A leucine on a strand of RimM, a ribosome maturation factor from Rhodococcus jostii, offers a binder both a backbone to pair with and a nonpolar side chain to cover. The binder here is a nanobody, numbered sequentially rather than by an antibody scheme.

Target sequence: MELVVGRVAKSHGIKGEIVVEVRTDEPEDRFAVGAVLRGHKPREQTVSTYTVEAARDHSGRLLLRLEGVSDRTAADALRGTLFVIDSAELEPSDDPDEFYDHELEGLSVRLADGTEVGTVIEVLHSAAGELLSIRRAGDQSGELLVPFVAAIVTSVSVADGVALIDPPEGLLDPDFGESADGK

Starting nanobody: AVQLQASGGGFVQPGGSLRLSCAASGFTDDIYYMNWFRQAPGKEREFVSEIDSDGIDTYYADSVKGRFTISRDNSKNTVYLQMNSLRAEDTATYYCAKIEYFGLPGLGKAYWGQGTQVTVSS

Here is the predicted structure of the unmutated complex.
Amino acid sequence: MELVVGRVAKSHGIKGEIVVEVRTDEPEDRFAVGAVLRGHKPREQTVSTYTVEAARDHSGRLLLRLEGVSDRTAADALRGTLFVIDSAELEPSDDPDEFYDHELEGLSVRLADGTEVGTVIEVLHSAAGELLSIRRAGDQSGELLVPFVAAIVTSVSVADGVALIDPPEGLLDPDFGESADGK
Amino acid sequence: AVQLQASGGGFVQPGGSLRLSCAASGFTDDIYYMNWFRQAPGKEREFVSEIDSDGIDTYYADSVKGRFTISRDNSKNTVYLQMNSLRAEDTATYYCAKIEYFGLPGLGKAYWGQGTQVTVSS
Repeated sequence: MELVVGRVAKSHGIKGEIVVEVRTDEPEDRFAVGAVLRGHKPREQTVSTYTVEAARDHSGRLLLRLEGVSDRTAADALRGTLFVIDSAELEPSDDPDEFYDHELEGLSVRLADGTEVGTVIEVLHSAAGELLSIRRAGDQSGELLVPFVAAIVTSVSVADGVALIDPPEGLLDPDFGESADGK
Repeated sequence: AVQLQASGGGFVQPGGSLRLSCAASGFTDDIYYMNWFRQAPGKEREFVSEIDSDGIDTYYADSVKGRFTISRDNSKNTVYLQMNSLRAEDTATYYCAKIEYFGLPGLGKAYWGQGTQVTVSS
């Protein structure tokens, strides 16, 4: 079965970079420099391959440079391209429906090492599933969104009032999102 | 700082239409998504619609698909939600949000505006 691991959202700049909307919990592996990506446009069956020349994080977004895509016109032509893999490469999902929303609200969110992240203040319901909205300890700028999936939320103890998360590197960076001074 | 101002709510009869607006400012980056969520009394806040920064990709909750249309005018940094064929169950406070995703869909940071009330009643 074919699964989407990313989508080209738009071009960035004039040197052929593309902004990739990531659909995988392993973007460092899937989009590493030298990786060969399989991709096609929606409703098209021809699959092309693309080799990653460069990858960088820009405020929590994945920017890629692909071989042969060196200007804005070439990058714009890739808009809407779906990057795909065989589903046999994915881990099995856990059943996420063990908890009521009210049981999740108020949980202390921590990393596995005990570092406090914040408090769940709301559970949002979307087509992609349930999202935990988290108010960070000591930071009132926006709210973190964390999908309630096993890859990210590694344990929940309603009895202890704690949820553990394993977020991608950089999510908790103070610079993620708007700058520290709001500019 | 990110600032979001939602407006356009009101009282309307079933089958009627409203257009919500969300004016946004304080953006330092053009890589983001604008969202509408809603919250009915006694219910959790739920996703309604999302539009990417260029206005090309749009997403809708199943409950509003075909009736609501999200759009944007980047010259005014404003996102719209056209709500047609309104029903009593659409009664809620509607919130706009700027969402900056990090890696996975739904993983990131959200900035919320104040809500605007929509009431659908005969």

All structures are computed, and each swap's effect is inferred from a prediction of the interface, not measured. In the starting model, that leucine, target L145, pairs with G108 in the binder's CDR3 loop, while the binder's framework lies against target E122 to S126. Each variant is made from the parent sequence, meaning the best design so far.

What does L104→G do in CDR3?

Result: Computed binding is about unchanged, and the parent sequence stays. Leucine rests against target T24, D25 and I152, whereas glycine only grazes target E2. The binder shifts, losing the contact between its I99 and target L145 but gaining a hydrogen bond from its D30 backbone to target R79, so gains may offset losses.

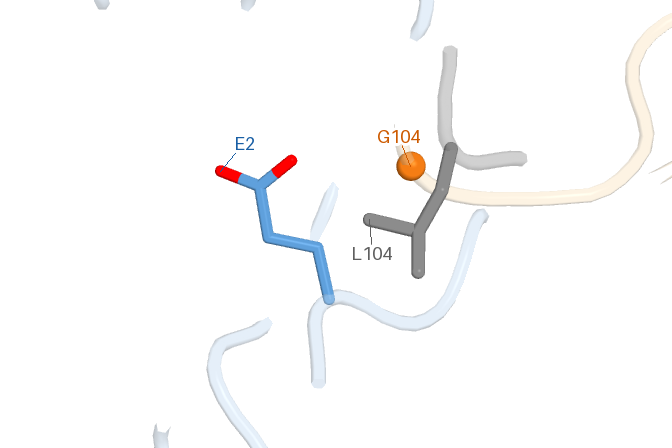
L104→G near target E2, with the parent laid onto the new pose, the old side chain gray, the new residue orange and the target blue. Dashes in these pictures mark polar contacts in a single prediction; the description keeps to bonds found in a majority of the models.

How does the neighboring swap G103→Y fare?

Result: The variant is expected to be a weaker binder and is dropped. Glycine lies just within reach of target V22 and G60, and with tyrosine the binder cannot be placed reliably. The loop may need glycine's flexibility or lack room for a ring.

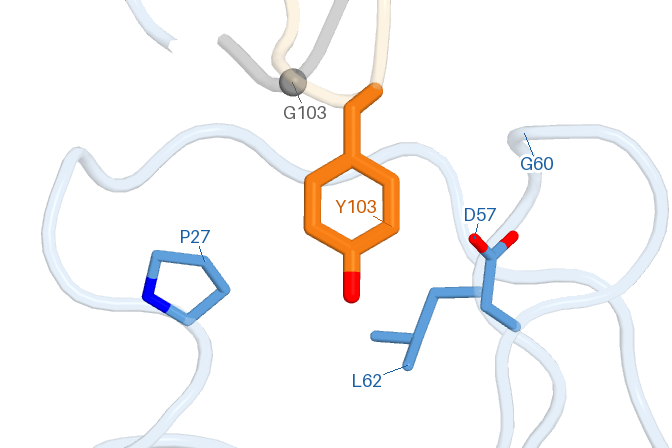
G103→Y with target P27, D57, G60 and L62, the parent overlaid on the new pose.

What follows from A110→Y, near the end of CDR3?

Result: This swap is predicted to be severely damaging, so alanine stays. It pairs its backbone with target E143 and sets its methyl group against target L145. The variant has no dependable modelled arrangement, plausibly because backbone pairing holds this position too close to the target for a large side chain.

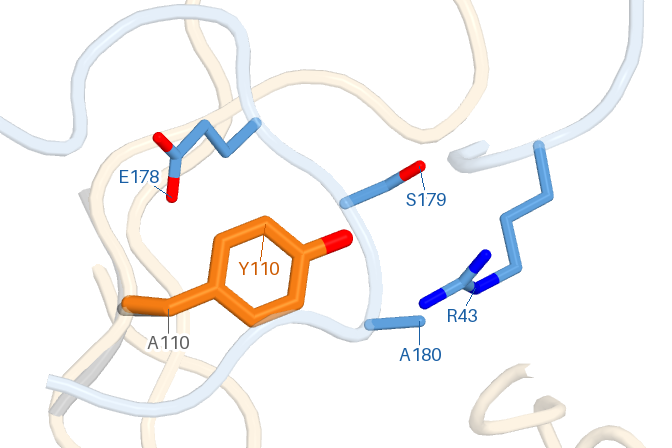
A110→Y with target R43, E178, S179 and A180, the parent overlaid.

What happens when Y101→W exchanges one aromatic residue for another in CDR3?

Result: Computed binding goes up, and W101 enters the parent sequence. Tyrosine only brushes target G60, R61 and F176, while tryptophan settles against target L145. Its broader ring probably covers that nonpolar side chain more effectively. Binder K98 also gains a hydrogen bond to the backbone of target G177, and binder E100 meets target F176.

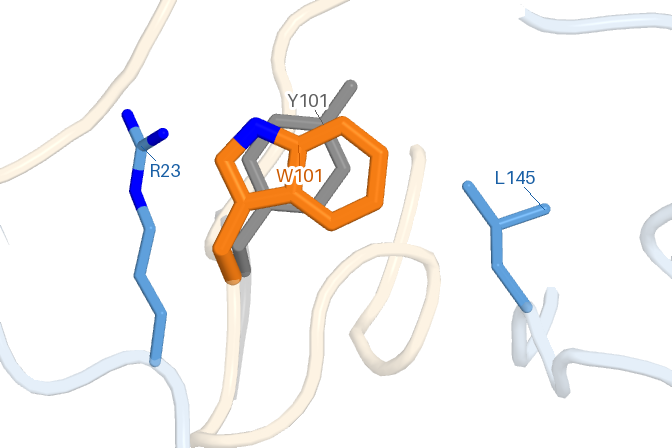
Y101→W with target R23 and L145.

How does F102→L, one position along, compare?

Result: It is predicted to be tolerated, without gain, and F102 stays. Phenylalanine contacts target P168, G170, L171 and F176, and leucine keeps all but the proline. This patch seems to accept an aliphatic side chain as readily as an aromatic one.

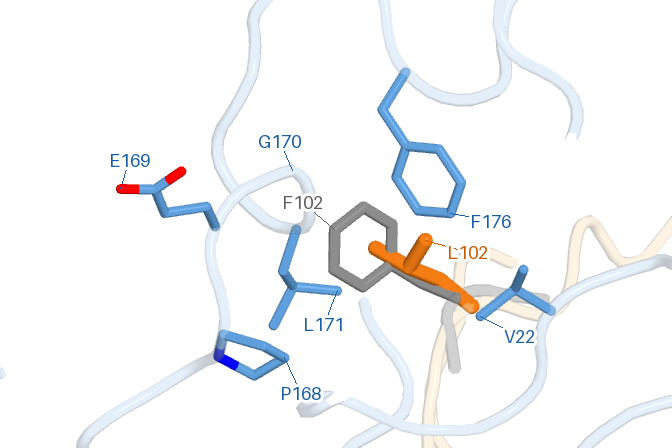
F102→L with target residues including P168, G170, L171 and F176.

With W101 in place, what does L104→G do?

Result: Again computed binding holds level, and the swap is not kept. Leucine's contacts with target L90 and I152 give way to a hydrogen bond from the glycine backbone to target T24. The binder repositions, and its Y33 bonds to the backbone of target V22. Such rearrangement may compensate for the missing side chain.

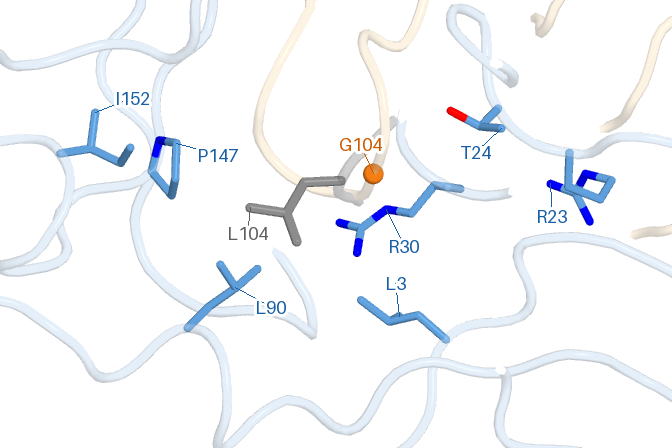
L104→G with target residues including T24, L90 and I152.

What is the effect of G106→E in the middle of CDR3?

Result: It is predicted to destabilize the complex greatly and is discarded. Glycine lightly touches a nonpolar stretch of the target, made of L131, L145, V146 and P147. No trustworthy pose emerges with glutamate, whose bulk and charge would probably both be costly there.

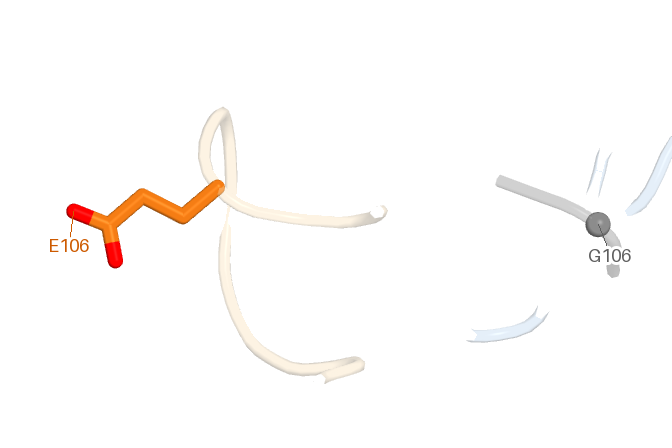
G106→E with the parent overlaid and no target residue near enough to draw.

Over in CDR1, what comes of G26→A?

Result: Computed binding goes down, so glycine remains. Neither residue holds a consistent contact with the target, yet the binder moves, separating its F47 from target S126 and its E100 from target F176. Local contacts do not explain this, though a change in loop shape might.

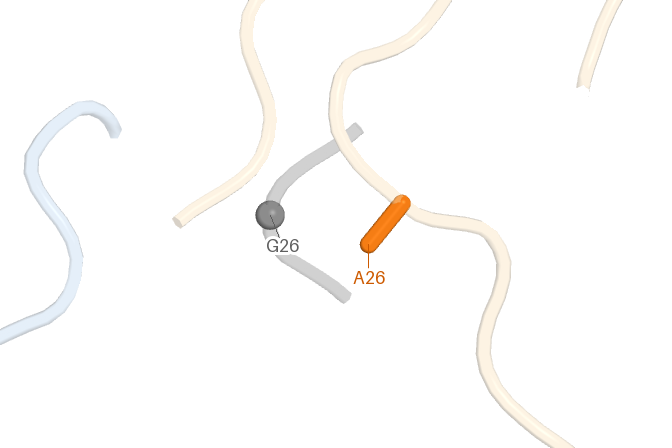
G26→A with the parent overlaid and no target residue within drawing range.

Back in CDR3, how does L104→S fare?

Result: The swap is computed to be unfavorable and is left out. Serine meets target V22 in place of L90 and I152, and the shifted binder loses a hydrogen bond between its Q39 and target E122, although it gains salt bridges from CDR1. Because glycine is tolerated here, losing leucine cannot be the whole reason. Serine may promote a less suitable arrangement.

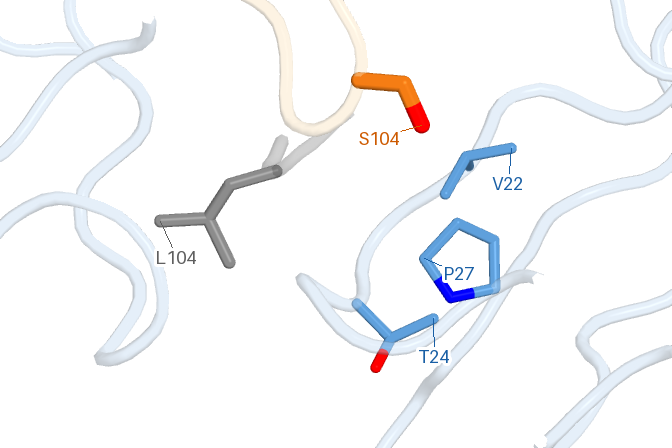
L104→S with target V22, T24 and P27, the parent overlaid.

What does K109→I do in CDR3?

Result: This variant is expected to be a stronger binder and becomes the parent sequence. Lysine hydrogen-bonds to the backbone of target S141 and touches target G142 and F176. Isoleucine gives up the bond, keeps the other contacts and adds target L144 and G177, even as binder K98 and E100 lose their hold on G177. A nonpolar, beta-branched residue favors extended backbone, which may suit a position between the strand-pairing binder residues G108 and A110.

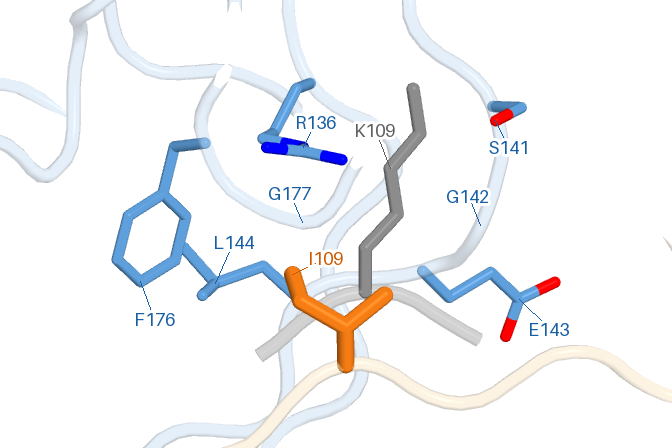
K109→I with target residues including S141, G142, L144, F176 and G177.

And K98→Q, at the base of the same loop?

Result: It is predicted to be damaging, and lysine is retained. In the parent sequence, K98 now hydrogen-bonds to target S179, whereas glutamine finds no lasting partner. Binder D29 and E100 also end up near the similarly charged target E178, suggesting that lysine's positive charge helps in these acidic surroundings.

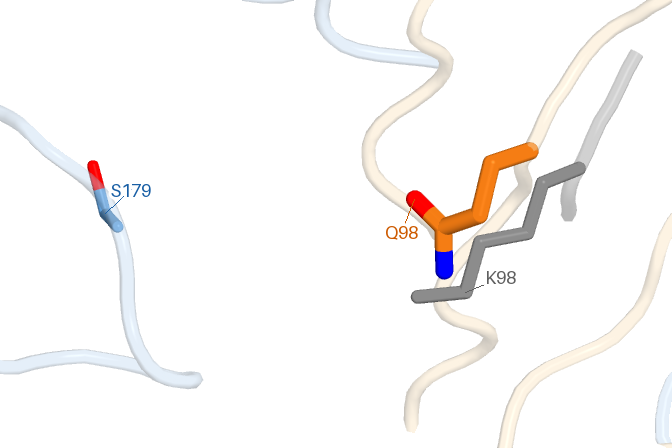
K98→Q with target S179.

What happens when L107→A shortens a CDR3 side chain?

Result: Computed binding scarcely moves, and the parent sequence stands. Leucine presses against target V146 and P168, while alanine only skims that patch. The pose adjusts, bringing new hydrogen bonds from the backbones of binder D30 and I31 to target K10 and R61, which may make up the difference.

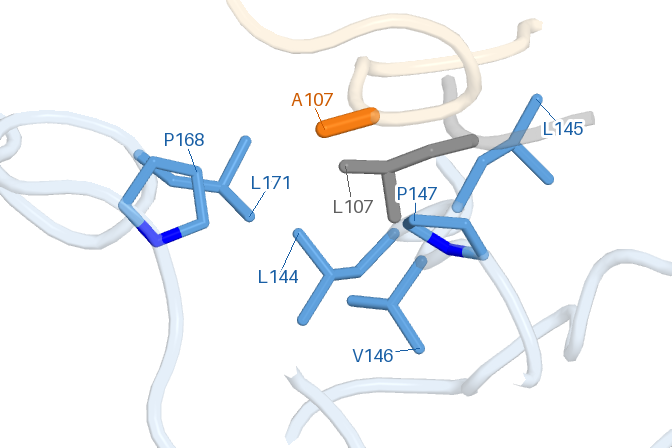
L107→A with target residues including L145, V146, P147 and P168.

How does I31→Y in CDR1 compare?

Result: The swap is predicted to be slightly advantageous and is carried forward. Isoleucine lies against target R7 and A9. Tyrosine instead rests on target R79 and G80 and hydrogen-bonds through its backbone to target R7. A flat ring suits arginine and glycine surfaces, though the loss of a salt bridge between binder D30 and target R61 may limit the benefit.

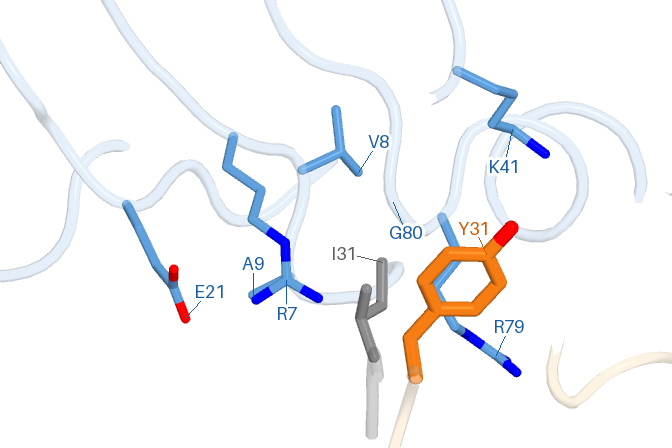
I31→Y with target residues including R7, A9, R79 and G80.

What about D30→W, next door?

Result: A weaker binder is expected, so aspartate stays. It hardly reaches target R79, whereas tryptophan hydrogen-bonds to target E21 and spreads over target A9, R61 and A180 to K183. Meanwhile, binder F37, F47 and Y59 lose contact with target L124, S126 and R43, respectively. The added local contact apparently does not repay what the framework and CDR2 give up.

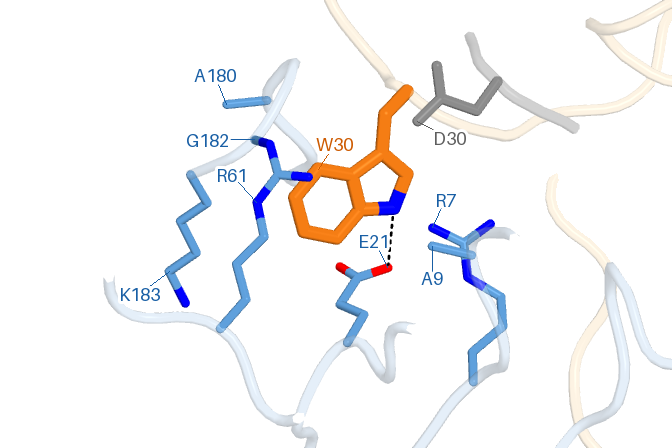
D30→W with target residues including A9, E21, R61 and K183.

What does G108→F do opposite the target's L145?

Result: Computed binding falls sharply, and the variant is set aside. The backbone bond to target L145 survives, and the ring adds contacts with target M1, E2, L3 and L145. However, the binder is displaced, and its Y31 loses target R7, R79 and G80. Making room for the ring probably disturbs the wider interface.

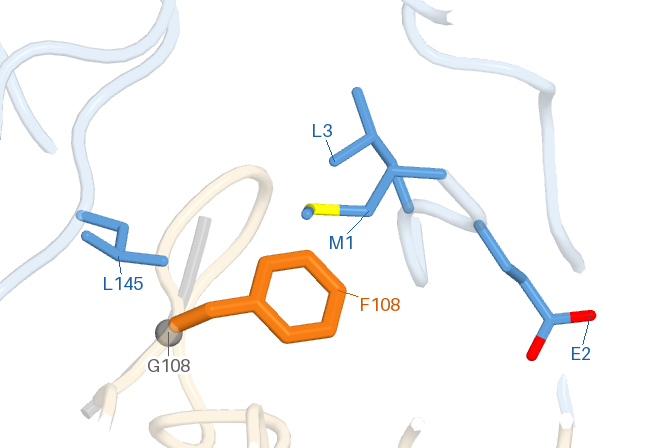
G108→F with target M1, E2, L3 and L145, the parent overlaid.

How does G26→F fare in CDR1?

Result: It is computed to be roughly neutral and is not adopted. Glycine is at the fringe of target D181, and phenylalanine makes no persistent contact. Binder S53 gains a hydrogen bond to target R79, while binder F37 and F47 lose some packing. The contacts leave unclear why phenylalanine is tolerated when alanine, in an earlier parent sequence, is not.

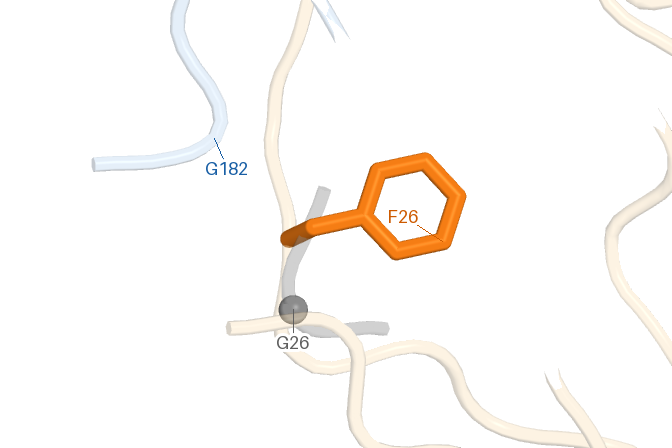
G26→F with target G182.

The best design overall carries I31→Y/Y101→W/K109→I. It is expected to be a far stronger binder than the start, although its modelled interface is only moderately confident.

Final sequence: AVQLQASGGGFVQPGGSLRLSCAASGFTDDYYYMNWFRQAPGKEREFVSEIDSDGIDTYYADSVKGRFTISRDNSKNTVYLQMNSLRAEDTATYYCAKIEWFGLPGLGIAYWGQGTQVTVSS

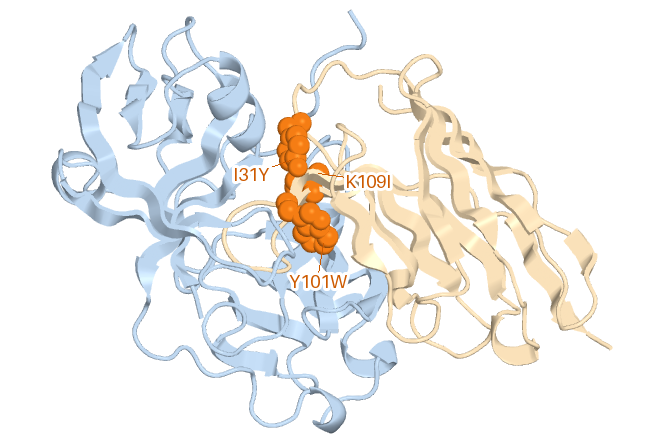
The whole final complex, with the target pale blue, the binder pale orange and the changed side chains as orange spheres.

The predictions favor a binder whose CDR3 runs along the target strand from E143 to P147. Small residues at binder 108 and 110 pair with its backbone, tryptophan at 101 covers target L145, and isoleucine at 109 reaches target L144. Lysine is preferred to glutamine at binder 98, and tyrosine at 31 adds a little against target R79 and G80.

Other modelled contacts come from positions never swapped. Binder F37, R45, F47 and W112 hold the target segment from E122 to S126, while acidic binder E50, D54 and D57 form salt bridges with target R43, R79 and K41.

There is latitude for leucine at binder 102, glycine at 104 and alanine at 107, but serine at 104 and alanine at 26 are disfavored. Above all, the predictions argue against large side chains at binder 103, 106, 108 and 110, and against additions such as tryptophan at 30 that gain contact locally while the rest of the interface loosens.